Target, a KTSC domain-containing protein from Sphingobacterium: MKTLTFYDIAYEVDERYNDYAVFKLPSSNVDFCGHLPDEDKDTQNFFVQFKNGGTYLYRDIPNETVIEASKAESIGKFIRAEISGKYPSVKLEHKILTEVSVQNGN

Starting binder, a 117-residue nanobody (VHH): EVQLVESGGGLVQPGGSLTLSCAASGFTFSSYYMAWYRQAPGKKRELVAYISTGGTPRYMKSVKGRFTISRDNAKNSVYLQMNSLRAEDTAVYYCAAFGQLRPGYYWGQGTLVTVSS

The two are predicted to dock like this:
């Protein structure tokens, strides 16, 4: 089980995504992004986990687009403008990152 | 400040071997995804090998079985062992790092590998 910490909060990563490079930018609607380079191609898989929405996995994202997403002033606007609708995608039926629960009774 | 310093490049004959090293500083190394990219003259920079924070490698098909990426978190270093080198492996090799809270790729200045008879 892989655990990542962002801003002092621990998250468990779904084991199917342990090899993804995960990042978090300040955003009103995007919780996490992650990417994993493709074998044999100059592209990457890219996921987006929304705070109050689904989680999406995109394929065939150019390396330069992943880099620009990581530096975006608004990651949500960047995804809508540069990623959504432009690359093969699937909506996942699960979250990739889940906050580690504090004990019950708090 | 993030710094990546590559070393180990040079001239080698076809079939030879080289080990590239990349020394990292200015960040918590164990929390960074690391990679080697290369760029041949007139070509775009391409991924050669990637190693996750947990040490799982991924390779471009043309180098799989010949190249091995590894990391040593105690030494803040990533390595590329290159065996059975071919003329088409000639390129400038770049160490790259991607952090979770400071995303974007950080690049070294590169080290030249020339494979020539």
């Amino acid at each position: 089980m892989k655990t990542l910490t962002f801003y002092d909060i621990a998250y468990e990563v779904d084991e199917r995504y342990n090899d993804y490079a995960v990042f978090k930018l300040p955003s009103s609607n995007v919780d996490f992004c992650g990417h994993l380079p493709d074998e044999d191609k100059d592209t990457q898989n890219f996921f987006v986990q929304f705070k109050n929405g689904g989680t999406y996995l995109y394929r065939d994202i150019p390396n330069e687009t992943v880099i620009e997403a990581s530096k975006a002033e608004s990651i949500g606007k960047f995804i809508r403008a540069e990623i959504s609708g432009k690359y093969p995608s699937v909506k996942l039926e699960h979250k990739i990152l889940t906050e580690v629960s504090v004990q019950n009774g708090n | 400040e993030v710094q990546l310093v590559e070393s180990g490049g040079g001239l080698v004959q076809p079939g030879g071997s080289l080990t590239l090293s990349c020394a990292a500083s200015g960040f918590t190394f164990s929390s960074y995804y690391m990679a080697w990219y290369r760029q041949a003259p007139g070509k775009k920079r391409e991924l050669v090998a990637y190693i996750s924070t947990g040490g799982t490698p991924r390779y471009m098909k043309s180098v799989k079985g010949r190249f091995t990426i590894s990391r040593d978190n105690a030494k803040n270093s990533v390595y590329l062992q290159m065996n059975s080198l071919r003329a088409e492996d000639t390129a400038v090799y770049y160490c790259a790092a991607f952090g979770q809270l400071r995303p974007g790729y950080y690049w070294g200045q590169g080290t030249l590998v020339t494979v020539s008879s």

The site spans a strand surface (target A21, F23, L25 and H35 to P37), an adjoining helix (target I67 and S70) and acidic loops (target D19, E39 and D40). The binder's CDR3 lies against the strands and helix, while CDR2 and nearby framework residues face the acidic loops. Numbering is sequential along each chain, not by an antibody scheme, and residues not marked as the target's belong to the binder. All structures and binding effects described here are computed; none is measured.

## Variant 1: G99N

G99, in CDR3, has no stable contact with the target. The complex bearing G99N is likely far looser than with the starting design. The variant cannot be placed reliably on the target. The loop may need glycine's small size or backbone freedom here.

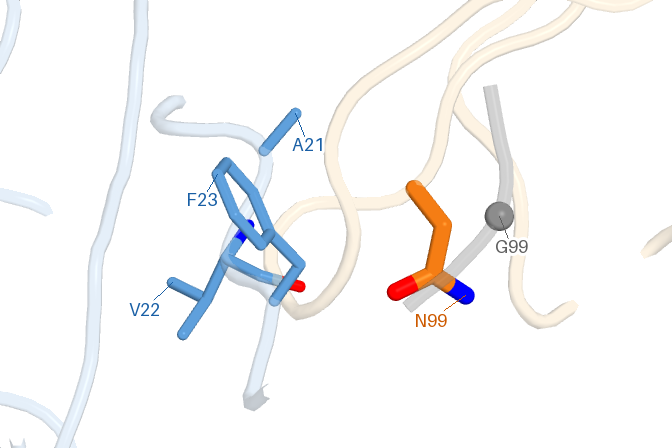
G99N laid onto the earlier design's pose, with the old residue gray, the new one orange and target A21, V22 and F23 blue. In every panel, a dashed line is a polar contact in that particular model; only those that persist from model to model count as bonds in the text.

## Variant 2: Y33M/Y59K

Y33, in CDR1, rests on target A21, and Y59, in CDR2, grazes target E39. Were the binder to take on Y33M/Y59K, the predicted result would be a loss of binding. M33 still meets target A21, and K59 forms a backbone-to-backbone hydrogen bond with target D40. R58 and K64 lose their salt bridges to target E39, with K64 switching to target D40, which may be a poor exchange.

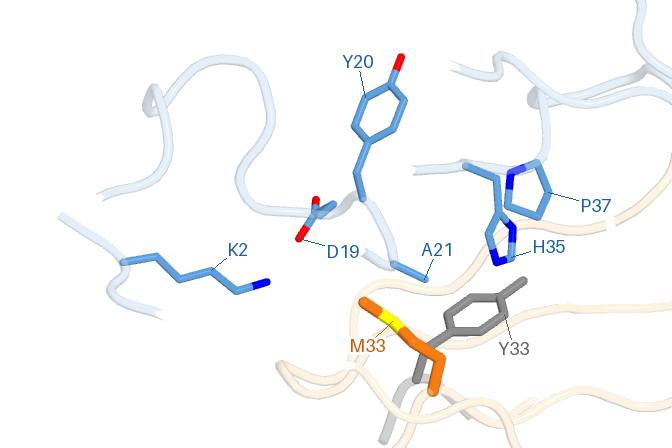
Y33M near target D19, Y20, A21 and H35.

## Variant 3: Y59K/Q100Y

Y59 lies at the edge of target E39, while Q100, in CDR3, contacts target L4 and F6. Introduced into this binder, Y59K/Q100Y is a predicted setback for binding. No dependable pose emerges to explain it, and the two replacements cannot be judged separately.

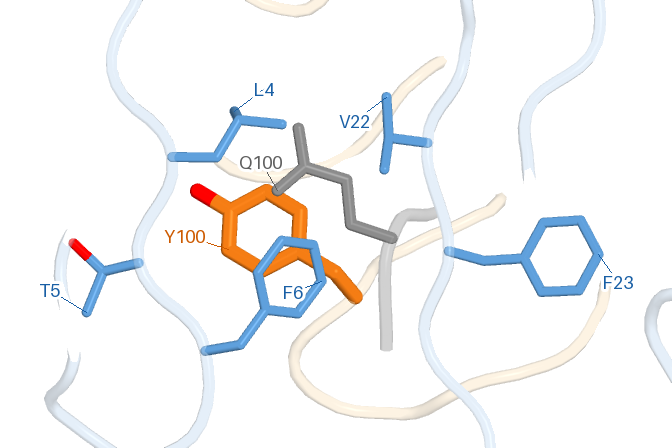
Q100Y near target L4, F6 and F23.

## Variant 4: P103L

P103, in CDR3, sits against target F23 and L25. With P103L, the complex is likely much looser than with the best design so far. Its geometry is uncertain. Leucine may give up proline's rigidity without adding enough packing in return.

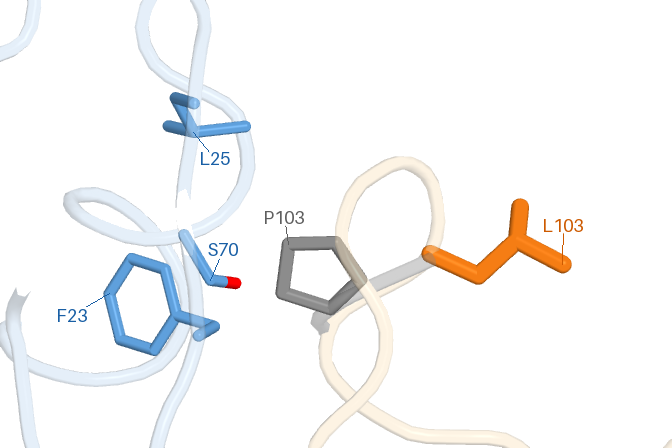
P103L laid onto the earlier design's pose, with target F23, L25 and S70.

## Variant 5: Y50H/R58P

In CDR2, Y50 hydrogen-bonds to the backbone of target D19 and covers target L36 and P37. R58 touches target L36, bonds to the backbone of target P37 and forms a salt bridge with target E39. Taking on Y50H/R58P would be expected to weaken binding. The binder's position is unresolved, but both shorter side chains probably struggle to reach the original partners.

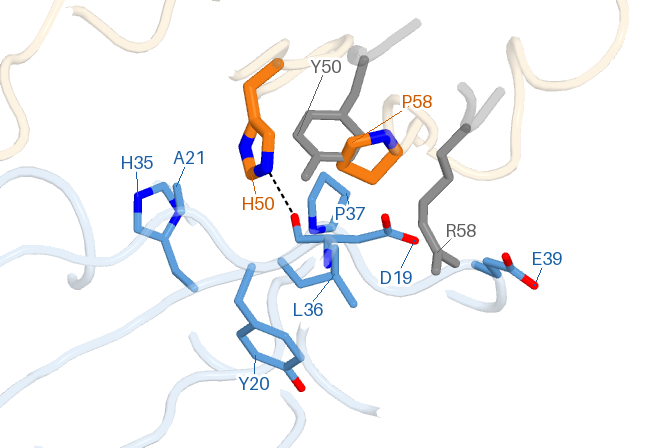
Y50H/R58P near target D19, L36, P37 and E39.

## Variant 6: F98R

F98, in CDR3, lies among target A21, F23, H35 and S70. F98R is a computed setback for binding. The model gives no trustworthy pose; a long, charged side chain plausibly suits this largely uncharged patch poorly.

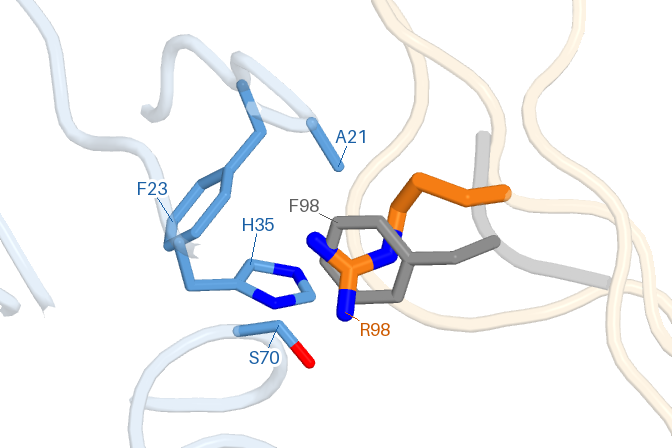
F98R among target A21, F23, H35 and S70.

## Variant 7: Y105F

Y105, in CDR3, contacts target H35 and I67. The complex bearing Y105F is likely looser than with the best design so far. F105 keeps only target I67, while F98 loses target F23 and S70, and P103 loses target L25. Only a hydroxyl is removed, so that group may help seat the whole loop.

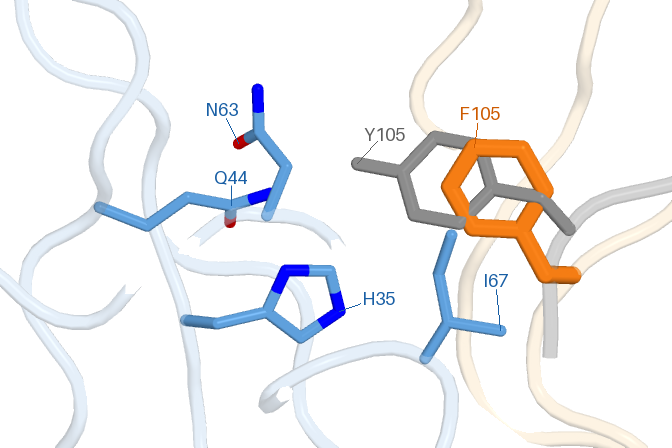
Y105F near target H35, Q44, N63 and I67.

## Variant 8: Y50L/Q100Y

Y50 spans target D19, L36 and P37, and Q100 meets target L4 and F6. Were the binder to adopt Y50L/Q100Y, the modelled result would be a large loss of binding. No reliable contacts can be read, and this pair alone cannot show which replacement matters more.

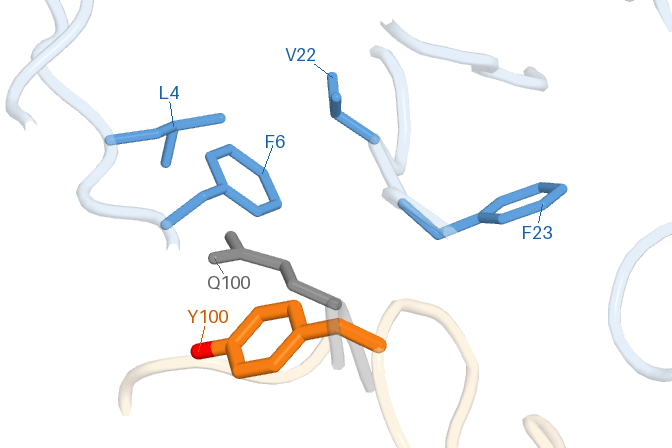
Q100Y laid onto the earlier design's pose, with target L4, F6, V22 and F23.

## Variant 9: Y50H/S52F

Y50 bonds to the backbone of target D19, a residue that S52, also in CDR2, only brushes. Y50H/S52F is predicted to be a severe setback for binding. The pose is uncertain. Histidine may fall short of tyrosine's hydrogen bond, and phenylalanine may crowd the acidic loop.

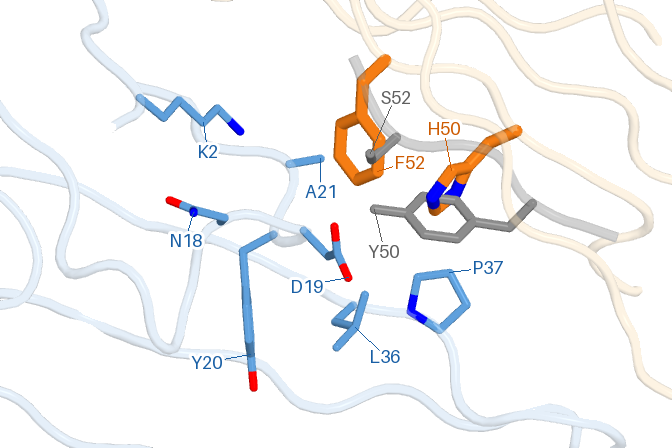
Y50H/S52F near target D19, A21, L36 and P37.

## Variant 10: Y50L

Y50, with its contacts to target D19, L36 and P37, is now replaced alone. The complex bearing Y50L is likely far looser than with the starting design, still the best so far. The binder again finds no well-defined position. Leucine lacks both ring and hydroxyl, suggesting that this site needs packing and hydrogen bonding together. Y50L could by itself account for variant 8.

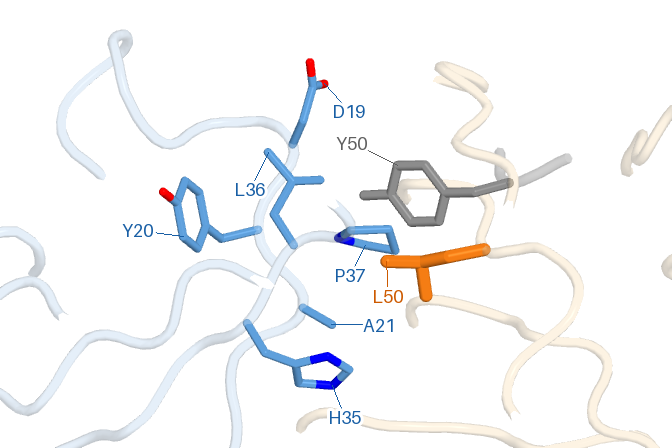
Y50L near target D19, A21, L36 and P37.

## Variant 11: F98Q/P103W

F98 contacts target A21, F23, H35 and S70, and P103 contacts target F23 and L25. Were the binder to take on F98Q/P103W, the predicted result would be a large improvement in binding. Both replacements are carried forward.

W103 reaches between strands and helices, contacting target F23, L25, C33, H35, F46, V66, A69, S70 and I75. Q98 rests on target F23, and both new residues hydrogen-bond to target H35. Y33 gains target F23 and a bond to the backbone of target V22, and framework Y37 meets target I67. Q100 loses target L4, and Y105 loses target H35. The broad indole probably fills a mostly hydrophobic pocket that proline and leucine cannot, although its share of the gain is not isolated from that of F98Q.

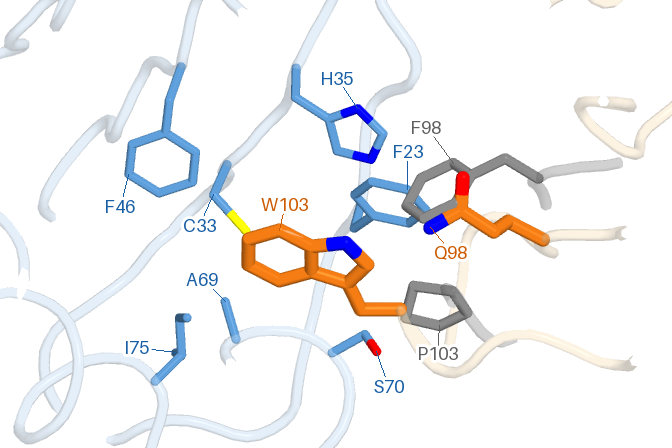
F98Q/P103W with target F23, C33, H35, F46, A69, S70 and I75.

## Variant 12: Y50W/Y105L

Y50 now bonds to the backbones of target D19 and A21, and Y105 rests on target I67 and S70. Introduced into this binder, Y50W/Y105L is an expected setback for binding. W50 keeps the packing against target A21, L36 and P37 but neither hydrogen bond, and L105 retains only target S70. K61 gains a bond to the backbone of target D40, but T56 loses its bond to target D19 and M60 leaves target D42. Either replacement could be responsible.

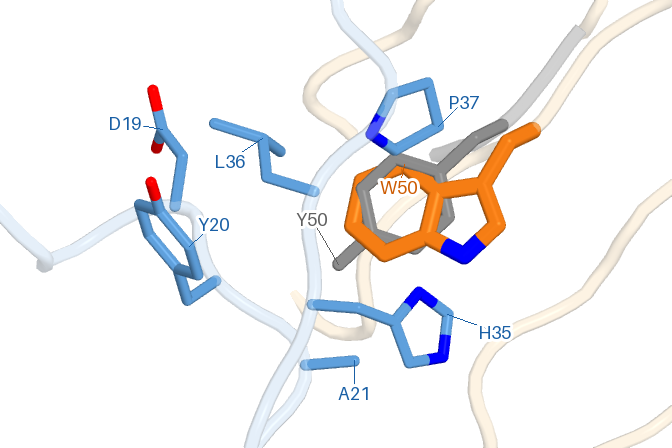
Y50W near target D19, A21, L36 and P37.

## Variant 13: P57K/Y105W

P57, in CDR2, scarcely reaches target E39, while Y105 lies on target I67 and S70. The complex bearing P57K/Y105W is likely looser than with the best design so far. K57 forms no salt bridge despite the nearby acid. W105 loses target I67, W103 loses its packing with target H35, and M60 leaves target D42. The larger ring at 105 may fit poorly beside the helix.

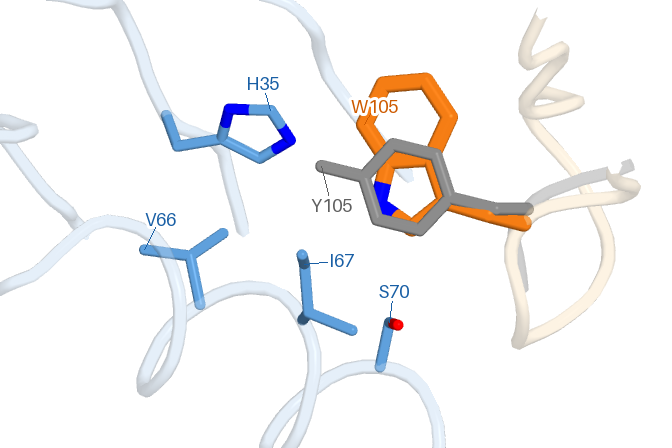
Y105W near target H35, V66, I67 and S70.

## Variant 14: R58K

R58 at this stage forms a salt bridge with target D19 and lies along target L36, P37 and E39. Taking on R58K would be expected to improve binding, and it is carried forward. K58 preserves the packing and positive charge, but the salt bridge disappears, as does the contact of M60 with target D42. The contacts do not explain the gain.

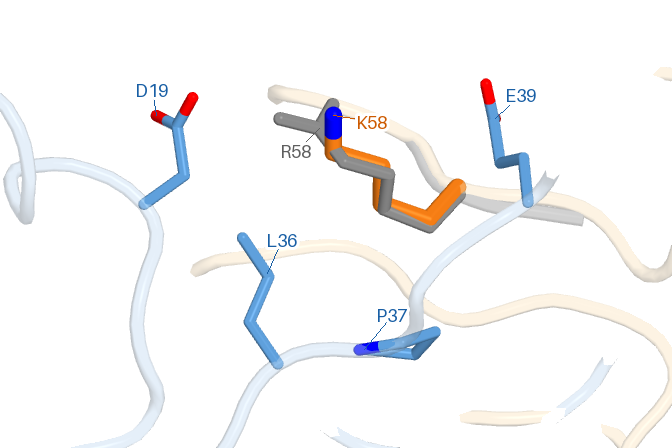
R58K near target D19, L36, P37 and E39.

## Variant 15: Y105W

Y105, still against target I67 and S70, is the only residue changed. Y105W is a modelled setback for binding. W105 merely skims target H35, and hydrogen bonds are lost from Y50 to the backbone of target A21 and from W103 to target H35. Together with Y105F, this suggests that both tyrosine's size and its hydroxyl matter.

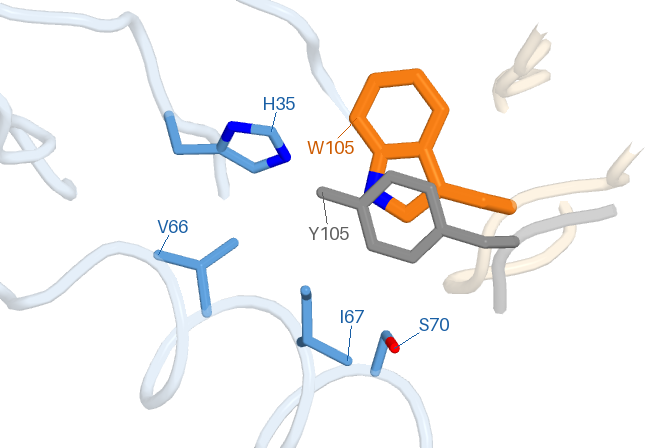
Y105W beside target H35, V66, I67 and S70.

## Variant 16: T56K/L101Y

T56, in CDR2, hydrogen-bonds to target D19, and L101, in CDR3, touches target Y7. With T56K/L101Y, the complex is likely far looser than with the best design so far. K56 forms a salt bridge with target D19, and Y101 contacts target F6 and Y7, bonding to the latter's backbone. However, Y33 loses target V22 and F23, and the Y59 backbone loses its bond to target E39. The longer side chains may gain local contacts by shifting the rest of the interface.

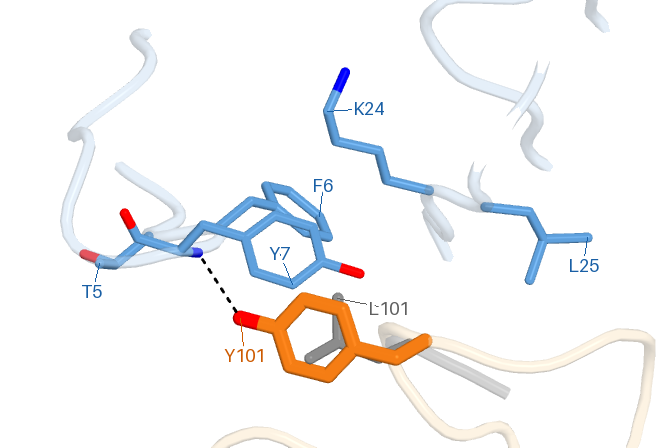
L101Y near target F6, Y7 and K24.

## Variant 17: Y33P/L101N

Y33 lies against target A21 and F23 and bonds to the backbone of target V22; L101 touches target Y7. Were the binder to take on Y33P/L101N, the computed result would be an improvement in binding. Both replacements are carried forward.

P33 keeps only target A21, while N101 contacts target F6 and Y7 and bonds to the latter through its own backbone. S52 and T53 gain hydrogen bonds to target D19 and K2, respectively, and M60 regains target D42. Q98 draws back from target F23 and H35, and K44 loses a salt bridge with target E64. The smaller side chains may let CDR2 settle closer, but neither can be credited alone.

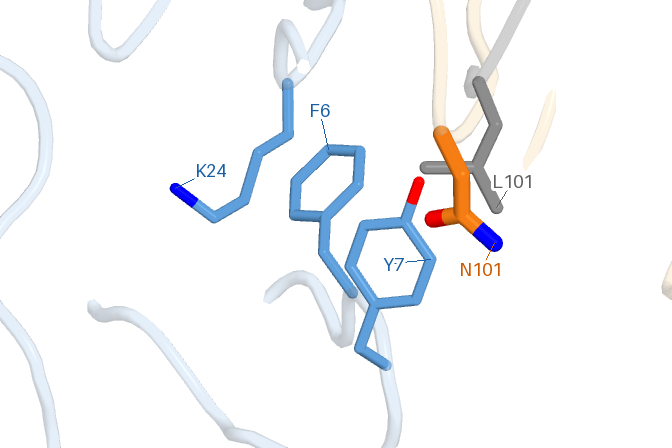
L101N near target F6, Y7 and K24.

## Variant 18: G99E

G99 now lies just within reach of target V22 and F23. Introduced into this binder, G99E is a predicted setback for binding. E99 only grazes target F23. Q98 recovers target F23 and H35, but W103 and K61 lose their bonds to the backbones of target A69 and D40, respectively, and L47 leaves target N63. As with G99N, adding a side chain may distort the loop.

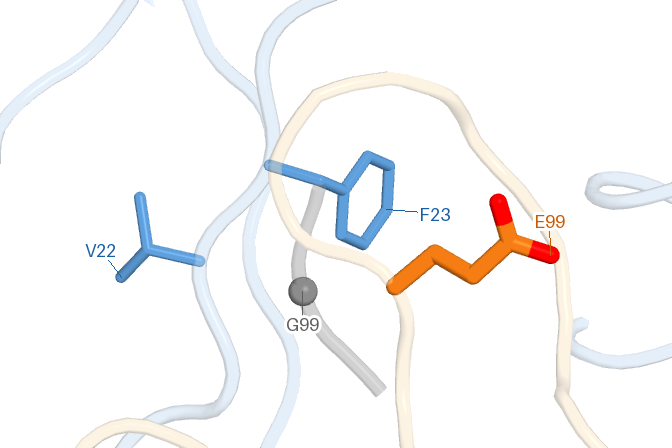
G99E near target V22 and F23.

## Variant 19: Q98W

Q98 makes only glancing contact with target A21, F23 and H35. The complex bearing Q98W is likely looser than with the best design so far. W98 presses against those residues and target S70, and Q100 gains target F6. However, Y105 loses its packing with target F23 and H35, and K61 its bond to the backbone of target D40. The indole appears to compete for surface that Y105 already covers.

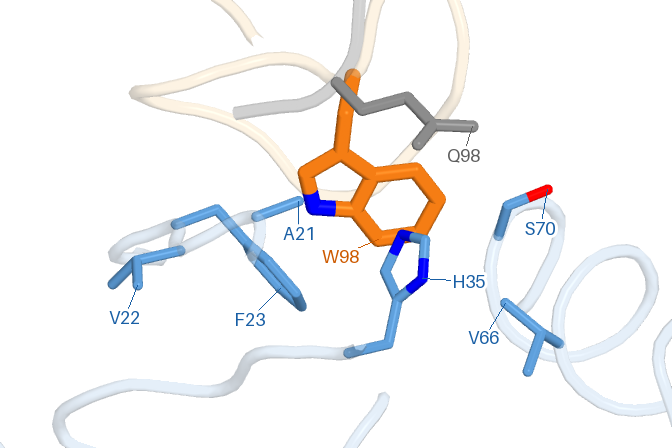
Q98W among target A21, F23, H35 and S70.

## Final design

The best design overall carries Y33P/R58K/F98Q/L101N/P103W. It is predicted to bind far better than the starting nanobody, and its interface is modelled with confidence.

Final sequence: EVQLVESGGGLVQPGGSLTLSCAASGFTFSSYPMAWYRQAPGKKRELVAYISTGGTPKYMKSVKGRFTISRDNAKNSVYLQMNSLRAEDTAVYYCAAQGQNRWGYYWGQGTLVTVSS

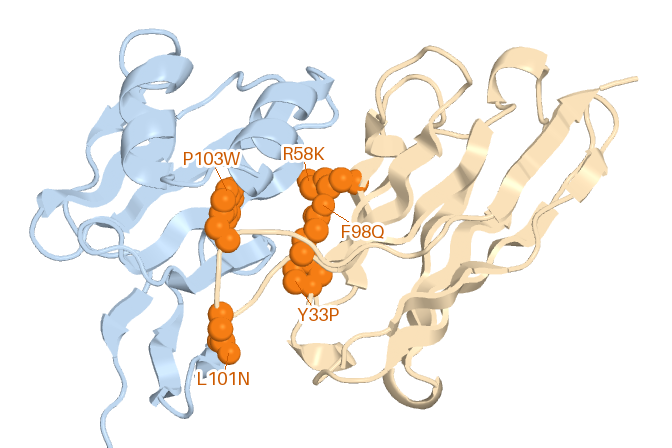
The whole final complex, with the target pale blue, the binder pale orange and side chains that differ from the start as orange spheres.

## What this target wants from a binder

The predictions favor an interface built on three aromatic residues. Tryptophan at 103, introduced with glutamine at 98, fills the pocket lined by target F23, L25, C33, F46, A69 and I75. Tyrosine at 50 covers target L36 and P37 while bonding to the backbones of target D19 and A21. Tyrosine at 105 lies against target F23, H35 and S70 and bonds to the histidine.

Around these, the predictions favor glycine at 99, lysine at 58, and proline at 33 paired with asparagine at 101. Small hydroxyl-bearing side chains at 52, 53 and 56 bond to target D19 and K2, and framework M60, K61 and K64 engage the acidic stretch from target E39 to D42.

They disfavor replacing either tyrosine, adding a side chain at 99, leucine at 103, and arginine or tryptophan at 98. Extra lysines at 56, 57 or 59, each tried only in a pair, bring no predicted benefit despite the acidic loops. A new contact is best judged by whether the rest of the interface stays seated.